# Side-chain chemistry at the interface of a nanobody and a DUF1573 domain

An isoleucine, set between a leucine and a proline in a loop, formed the most distinctive feature of the site studied on this DUF1573 domain-containing protein. Around it lay a short helix and further loops rich in proline and charged residues. The binder was a 112-residue nanobody, numbered sequentially along its chain.

Target sequence: MKYFLAFIAVATFIGCDYADKTPPGTPLIPKEAFDSTKFTTIEWIDSTKDYGKITEGQKLDVSFRFKNTGDKPLIIRTVRPGCGCTAAEPPKEPVAPGGEGLIKASFNSQGREGHNSKDIYIEANTKGTQNHKVHFDVEVEKGK

Starting nanobody: EVQLVESGGGLVQAGGSLRLSCVASGIIDDSDLLAWYRQPPGNERDWVATIYRDSPNYADSVKGRFTVSRDNAKNTLYLQMNSLEPEDTATYYCWDVWNEIWGQGTLVTVSS

Folding the sequences together gives this model.
């Protein structure tokens, strides 16, 4: 009897994603909990910022303010930076109607000399679109 | 207006267990998003677990040690806390997220 040994190579890519892990802070709230009856409205107080110049090796704290302009609690479900050089997490509590919230992030400038243009992607229970983007720029100068 | 009342907090040694209960004065149902939060002494309130229907979610720091569950017939939310560590010391609050109702809190102290 002849039989063919077919080796199905299941390539597991363990350890190749050392710089791009899911940010801490969490999608604690399943997406299905965000049905349309739970949607509110959002106003970004600032969504684009220029932080000027910093010296390479510094950590830059960035923040973006928003207001819940609707009548339901506003929940930031996820906050996803566009690169591993930026760490961010959603607010720890929902933002009450009429309240203000803050998206906080930290930019690590190590190895990032030059102009840095970075996006942060946000998912929330908001009418129209659940997907939002904020943006910052910073010039990283070489230290002495 | 619905009120939430936590109970079951206390003093426990590290490695021990506690079960917290949160009783609602009104009806809770499957559309409610229920949560446990905690506030360590001198720190901001932080999330612990949420439950939507029968689907729980946990903070990384408690995953595998804590279990959230709900009994809609009793209008009660539970938090089973096992393998407690001193870092779990906090006032624990239950929260009805969509109705924006917090409980009064119950203190858990874990001694080393």
């Amino acid at each position: 009897m002849k039989y063919f040994l077919a080796f199905i190579a299941v390539a597991t890519f363990i350890g190749c994603d050392y710089a791009d892990k899911t940010p801490p802070g969490t999608p604690l709230i399943p997406k299905e909990a965000f049905d349309s009856t739970k949607f509110t409205t959002i106003e970004w107080i600032d969504s684009t910022k220029d932080y000027g110049k910093i010296t390479e090796g510094q950590k830059l704290d960035v923040s973006f303010r928003f207001k819940n302009t609707g009548d339901k609690p506003l929940i930031i479900r996820t906050v996803r930076p566009g690169c591993g050089c930026t760490a961010a997490e959603p607010p720890k509590e929902p933002v009450a109607p009429g309240g203000e919230g803050l998206i906080k992030a930290s930019f690590n400038s190590q190895g990032r000399e030059g102009h840095n243009s970075k996006d942060i992607y946000i998912e929330a229970n908001t009418k129209g679109t659940q997907n939002h983007k904020v943006h910052f720029d910073v010039e990283v100068e070489k230290g002495k | 207006e619905v009120q939430l009342v936590e109970s079951g907090g206390g003093l426990v040694q590290a490695g021990g267990s506690l079960r917290l209960s949160c009783v609602a004065s009104g009806i809770i149902d499957d559309s409610d998003l229920l949560a446990w939060y905690r506030q360590p002494p001198g720190n901001e309130r932080d999330w612990v677990a949420t439950i939507y229907r029968d689907s729980p979610n946990y903070a990384d720091s408690v995953k595998g040690r804590f279990t959230v569950s709900r009994d809609n017939a009793k209008n009660t939310l539970y938090l089973q806390m096992n393998s407690l560590e001193p870092e779990d010391t906090a006032t624990y609050y239950c929260w009805d997220v969509w109705n924006e109702i917090w409980g009064q809190g119950t203190l858990v102290t874990v001694s080393s």

Structures and outcomes alike were computed, with the effect of each edit judged from a predicted complex and never measured. Each design was built on the running best and compared with it.

At the start, the binder's CDR1 and CDR2 loops faced the target stretch from Leu28 to Ala33, while CDR3 reached Pro73, Ile75 and Pro94. In the binder's framework, Arg45 and Asp46 formed salt bridges with target Glu93 and Lys92, respectively.

## 1. Y52N

Binder Tyr52, in CDR2, packed against target Pro30, Glu32 and Ala33. For Y52N, the model indicated severely impaired binding. No reliable pose emerged, suggesting that a short polar amide could not replace a broad ring on this partly nonpolar surface.

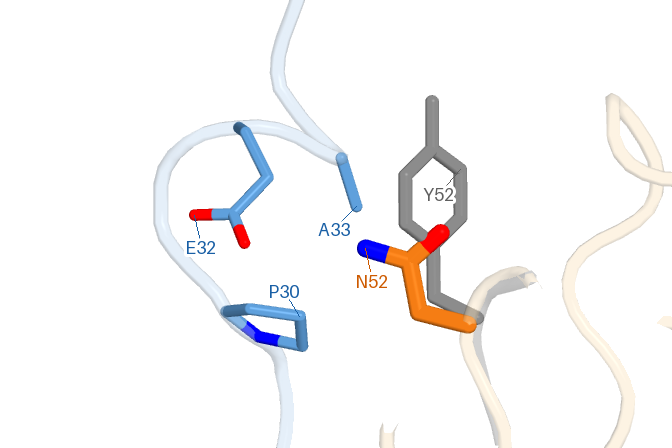
Y52N laid onto the earlier pose near target Pro30, Glu32 and Ala33, with the old side chain gray, the new one orange and target residues blue. Here and below, any dashes link polar atoms that lie close in one sampled model; the text counts only contacts that most of the models share.

## 2. E100K

E100K reversed the charge of CDR3 Glu100, which rested on target Pro73. The edit seemed to diminish predicted affinity sharply, and the binder could not be placed with confidence. A positive charge may have been unwelcome near target Lys38, although no contact confirmed this.

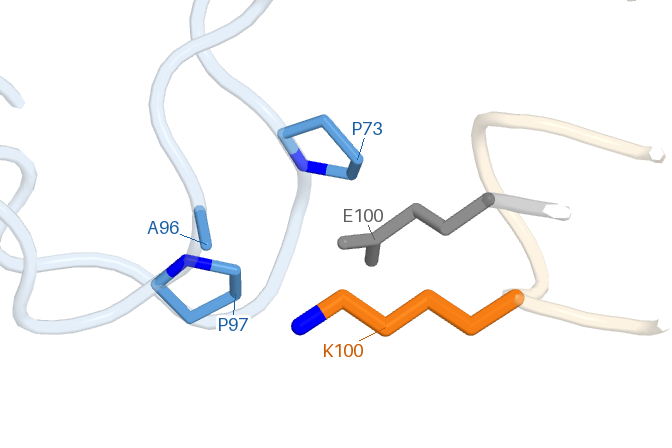
E100K beside target Pro73, Ala96 and Pro97.

## 3. V97M

V97M lengthened CDR3 Val97, which only grazed target Pro73, Ile75 and Pro94. With it in place, the modelled binder roughly matched the running best, and the edit was not kept. Methionine packed against target Pro27, Ile75 and Pro94, and binder Trp98 reached target Asn125. Binder Thr50, however, lost its hydrogen bond to the target's Leu28 backbone, perhaps cancelling the gain.

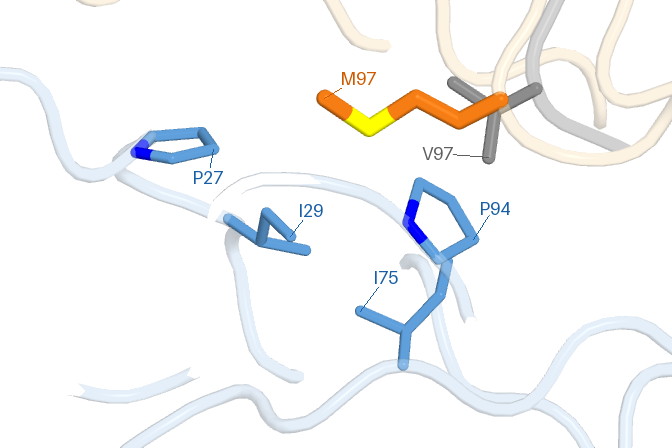
V97M among target Pro27, Ile29, Ile75 and Pro94.

## 4. Y52Q

Y52Q put a glutamine where binder Tyr52 covered target Pro30, Glu32 and Ala33. According to the prediction, it made the binder far worse at holding the target. Again there was no dependable pose, so a longer amide apparently served no better than asparagine.

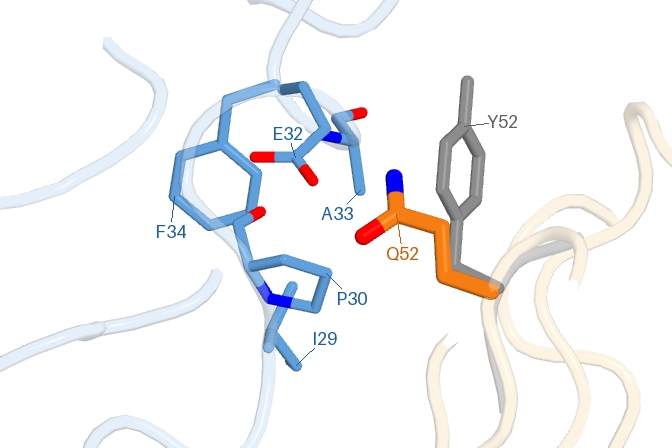
Y52Q laid onto the earlier pose near target Ile29, Pro30, Glu32, Ala33 and Phe34.

## 5. L33E and T50R

L33E replaced the CDR1 leucine lying on target Ile29. T50R replaced the CDR2 threonine that packed against target Leu28 and hydrogen-bonded to its backbone. Relative to the running best, predicted binding deteriorated greatly, leaving no credible pose. Burying charges against a hydrophobic loop was probably costly, but neither edit could be blamed individually.

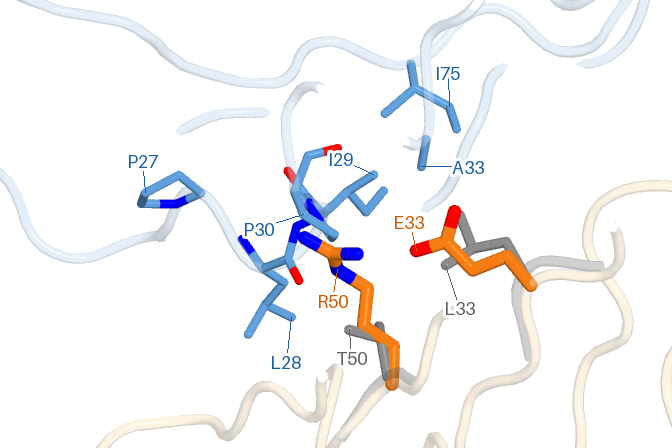
L33E and T50R laid onto the earlier pose near target Leu28, Ile29, Pro30 and Ile75.

## 6. N57V

N57V exchanged CDR2 Asn57, which touched target Leu28, for a nonpolar residue of similar size. Computed affinity after the edit stood above that of the running best, and N57V was carried forward.

Valine settled on target Ile29 and Pro30. Binder Ser55 now packed against Pro30 and hydrogen-bonded to target Glu32, and binder Tyr37 met target Glu93. The binder's Asp46 salt bridge and the contact of its Trp98 with target Phe34 were lost. A better hydrophobic match to the loop plausibly outweighed these losses.

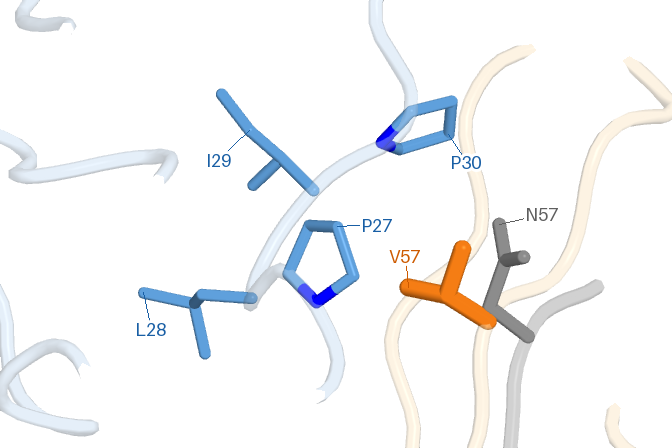
N57V beside target Pro27, Leu28, Ile29 and Pro30.

## 7. T50V and Y52W

T50V removed the hydroxyl from binder Thr50, which bonded to the target's Leu28 backbone, while Y52W enlarged the ring on target Pro30, Glu32 and Ala33. The model indicated impaired binding for the pair.

Valine packed against target Pro27 and Ile29 without the hydrogen bond. Tryptophan kept Glu32 and Ala33 but left Pro30, and binder Ser55 lost its contacts. The two interactions given up in design 6 returned, yet apparently could not compensate. Either edit might have been responsible.

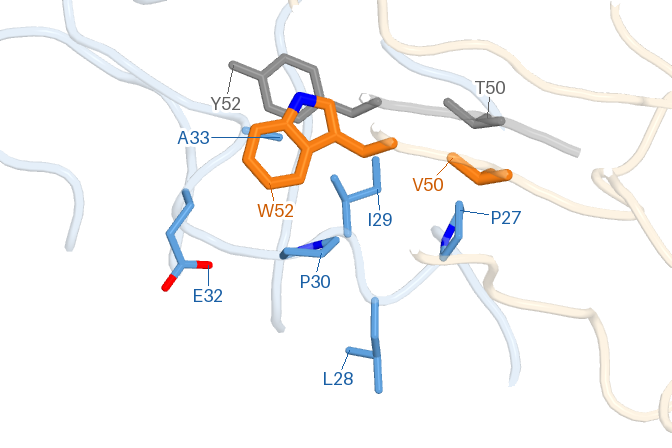
T50V and Y52W along the target stretch from Pro27 to Ala33.

## 8. Y52L

Y52L substituted an aliphatic side chain for the binder ring on target Pro30, Glu32 and Ala33. It seemed to diminish predicted affinity. Leucine touched the same residues, but binder Ser55 lost its hydrogen bond to Glu32. Nonpolar bulk thus appeared to preserve the pose, while supporting the neighbouring serine less well than tyrosine had.

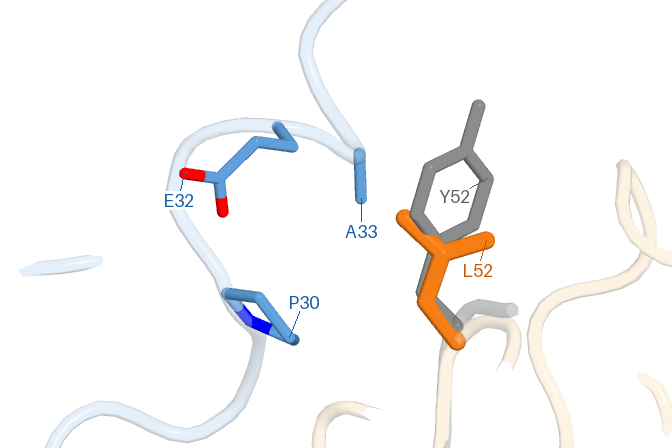
Y52L against target Pro30, Glu32 and Ala33.

## 9. Y52E

Y52E introduced an acid where binder Tyr52 met target Pro30, Glu32 and Ala33. With it in place, the modelled binder underperformed the running best by a wide margin and had no trustworthy pose. Lost packing was probably compounded by repulsion from Glu32.

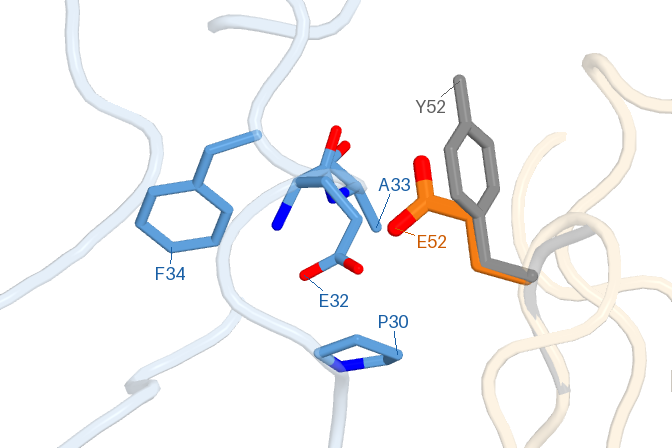
Y52E laid onto the earlier pose near target Pro30, Glu32, Ala33 and Phe34.

## 10. L33F and V57N

L33F enlarged the binder leucine on target Ile29, and V57N restored asparagine where valine had covered target Ile29 and Pro30. According to the prediction, the pair made the binder worse at holding the target.

Phenylalanine reached target Leu28, Ile29, Ile75 and Pro94, asparagine returned to Leu28, and the pose shifted. New packing appeared elsewhere, but binder Tyr37 lost its hydrogen bond to the target's Lys92 backbone, and the Arg45 salt bridge broke. The ring may have displaced the binder, although reversing a favorable edit could itself have explained the decline.

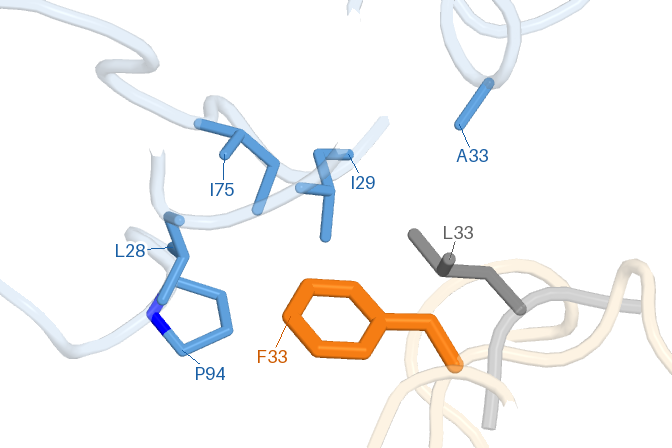
L33F among target Leu28, Ile29, Ala33, Ile75 and Pro94.

## 11. S55F

S55F replaced the CDR2 serine that touched target Pro30 and hydrogen-bonded to target Glu32. Relative to the running best, predicted binding persisted essentially unchanged, and the edit was not adopted. Phenylalanine packed against both residues and the binder's Asp46 salt bridge returned, but binder Tyr52 slipped off Pro30. The design seemed to trade a hydrogen bond for packing of similar value.

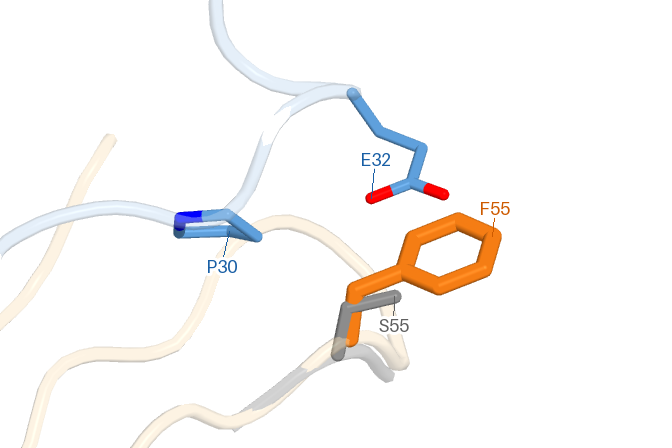
S55F against target Pro30 and Glu32.

## 12. L33I

L33I moved the branch point of the binder side chain resting on target Ile29. Computed affinity after the edit stood below that of the running best. Isoleucine kept Ile29 and added target Ala33, and the binder's Asp46 salt bridge formed, while its Ser55 left target Pro30. These changes did not clearly explain the loss, though side-chain shape may have mattered.

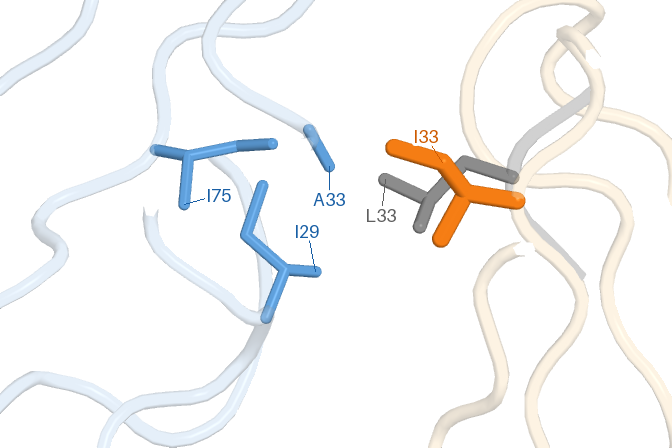
L33I near target Ile29, Ala33 and Ile75.

## 13. W95H

W95H placed a smaller ring at CDR3 Trp95, which packed against target Pro94. The model indicated improved binding, and the edit joined N57V in the running best.

Histidine scarcely reached Pro94. Elsewhere, binder Asp46 paired with target Lys92, binder Thr50 packed against target Ile29, and binder Trp102 met target Glu93. Removing bulk may have let the surrounding surfaces settle together.

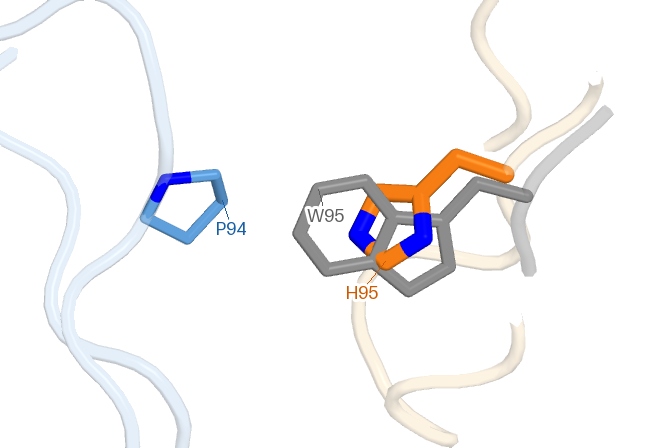
W95H beside target Pro94.

## 14. L33F and T50D

L33F and T50D altered two binder residues that packed against target Ile29, with Thr50 also bonding to the target's Leu28 backbone. Together they seemed to diminish predicted affinity drastically, and no convincing pose remained. As in design 5, a charge at position 50 accompanied the collapse, but its effect was not separated from that of the edit at 33.

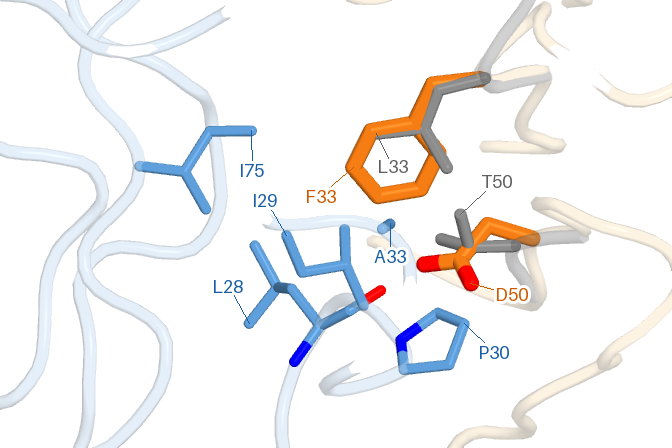
L33F and T50D laid onto the earlier pose near target Leu28, Ile29, Pro30, Ala33 and Ile75.

## 15. D32S

D32S removed the charge of binder Asp32, a CDR1 residue with no stable target contact. With it in place, the modelled binder underperformed the running best. Serine made no stable contact either, so the interface offered no explanation. An effect on loop shape was conceivable.

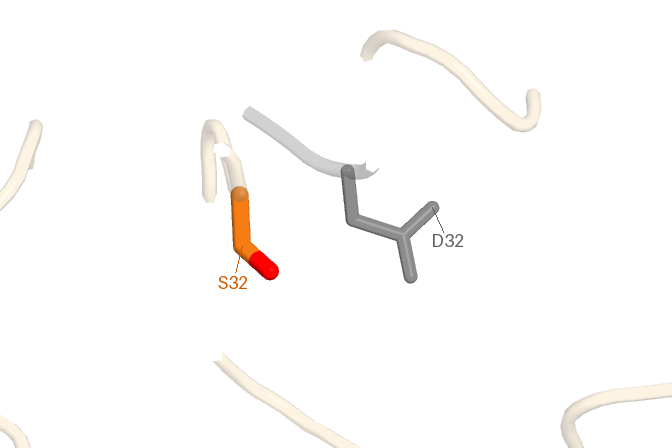
D32S, with no target residue close enough to be drawn.

## 16. S55F and E100M

S55F again replaced the binder serine engaging target Pro30 and Glu32, while E100M removed the acid resting on target Pro73. According to the prediction, the pair made the binder better at holding the target, and both edits were kept.

Phenylalanine packed against Pro30 and Glu32, and methionine extended from Pro73 to target Ala96 and Pro97. A flexible, uncharged chain plausibly suited this proline-rich patch. The earlier neutrality of S55F pointed toward E100M, but that comparison preceded W95H and methionine was never tested alone.

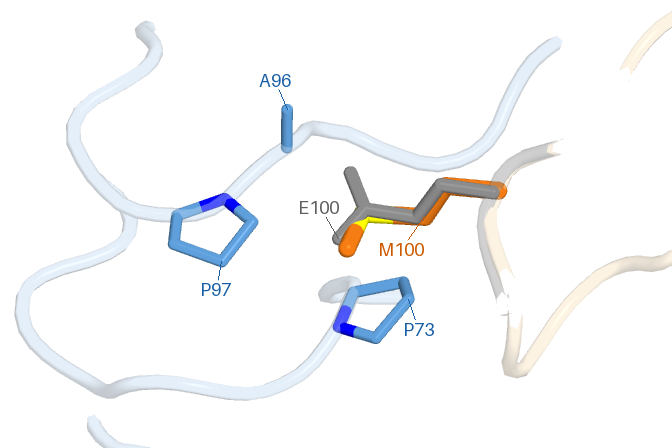
E100M against target Pro73, Ala96 and Pro97.

## 17. Y52D

Y52D put a short acid in place of binder Tyr52, still lying on target Pro30, Glu32 and Ala33. Relative to the running best, predicted binding deteriorated.

Aspartate kept Pro30 and Ala33 but not Glu32, consistent with charge repulsion. Binder Phe55 lost its packing and Tyr37 its backbone hydrogen bond, while binder Trp47 and Lys63 found target Pro27 and Thr26, respectively. A pose survived, unlike with earlier polar replacements, perhaps because the rest of the interface had improved.

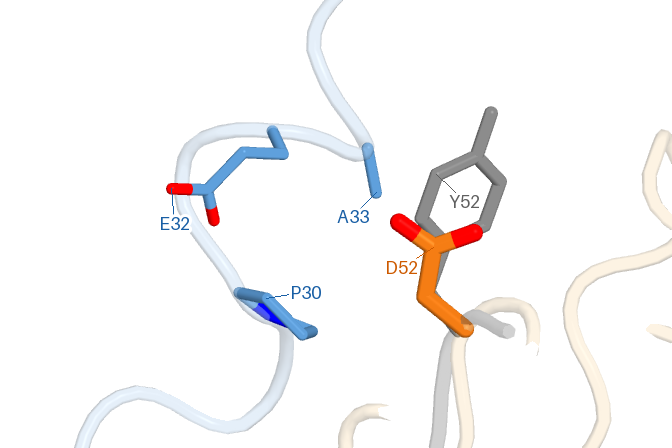
Y52D near target Pro30, Glu32 and Ala33.

## 18. Y52L

Y52L again replaced the binder tyrosine on target Pro30, Glu32 and Ala33, this time alongside Phe55. Computed affinity after the edit stood about level with that of the running best, which was retained. Leucine held Glu32 and Ala33 but left Pro30. In contrast to design 8, there was no Ser55 hydrogen bond to lose, and Phe55 may have covered the proline adequately.

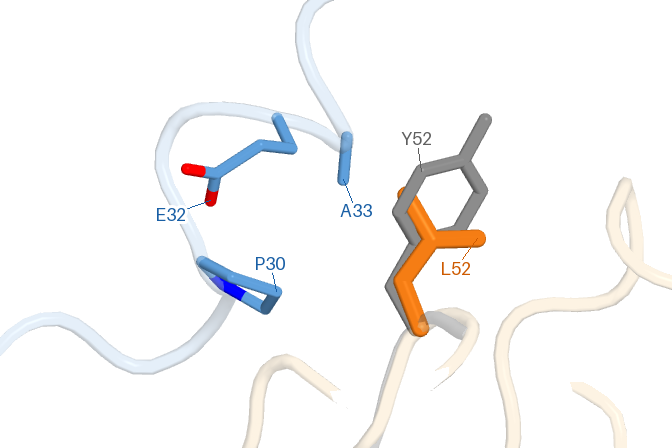
Y52L beside target Pro30, Glu32 and Ala33.

## The best design and what the target favored

Design 16, carrying S55F, N57V, W95H and E100M, was the best overall. Its interface was modelled with confidence, and its predicted binding far exceeded that of the starting nanobody.

Final nanobody: EVQLVESGGGLVQAGGSLRLSCVASGIIDDSDLLAWYRQPPGNERDWVATIYRDFPVYADSVKGRFTVSRDNAKNTLYLQMNSLEPEDTATYYCHDVWNMIWGQGTLVTVSS

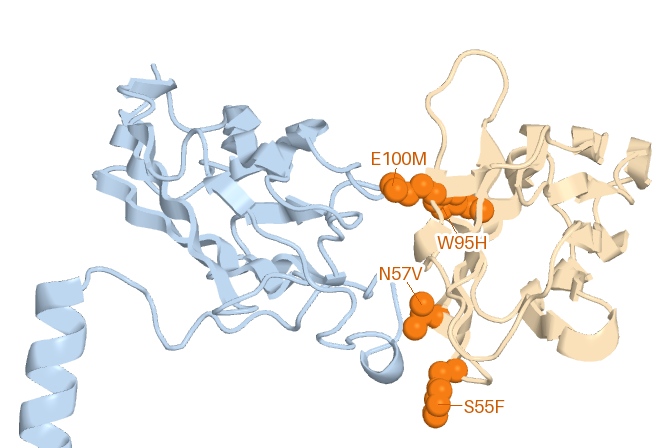
The final complex, with the target pale blue, the binder pale orange and side chains that differ from the start shown as orange spheres.

The predictions favored nonpolar cover for the target stretch from Leu28 to Ala33. In the binder, this meant leucine at 33, valine at 57 and tyrosine at 52, with leucine an acceptable substitute at 52 in the later background containing Phe55. Threonine at 50 supplied both packing and a backbone hydrogen bond. In CDR3, histidine was preferred to tryptophan at 95, and methionine at 100, gained together with Phe55, covered the target's proline-rich patch.

The unedited binder residues Tyr37, Arg45 and Asp46 engaged target Lys92 and Glu93, while Trp47 and Trp98 provided aromatic packing. Their replacement was not tested.

The predictions disfavored amides or acids at binder position 52, lysine at 100, isoleucine at 33 and serine at 32. Charges at 50 and phenylalanine at 33 also fared poorly, though only in paired edits. Added contacts alone did not ensure better predicted binding, and the favored side chains appeared to be those that matched the local surface while letting their neighbours stay engaged.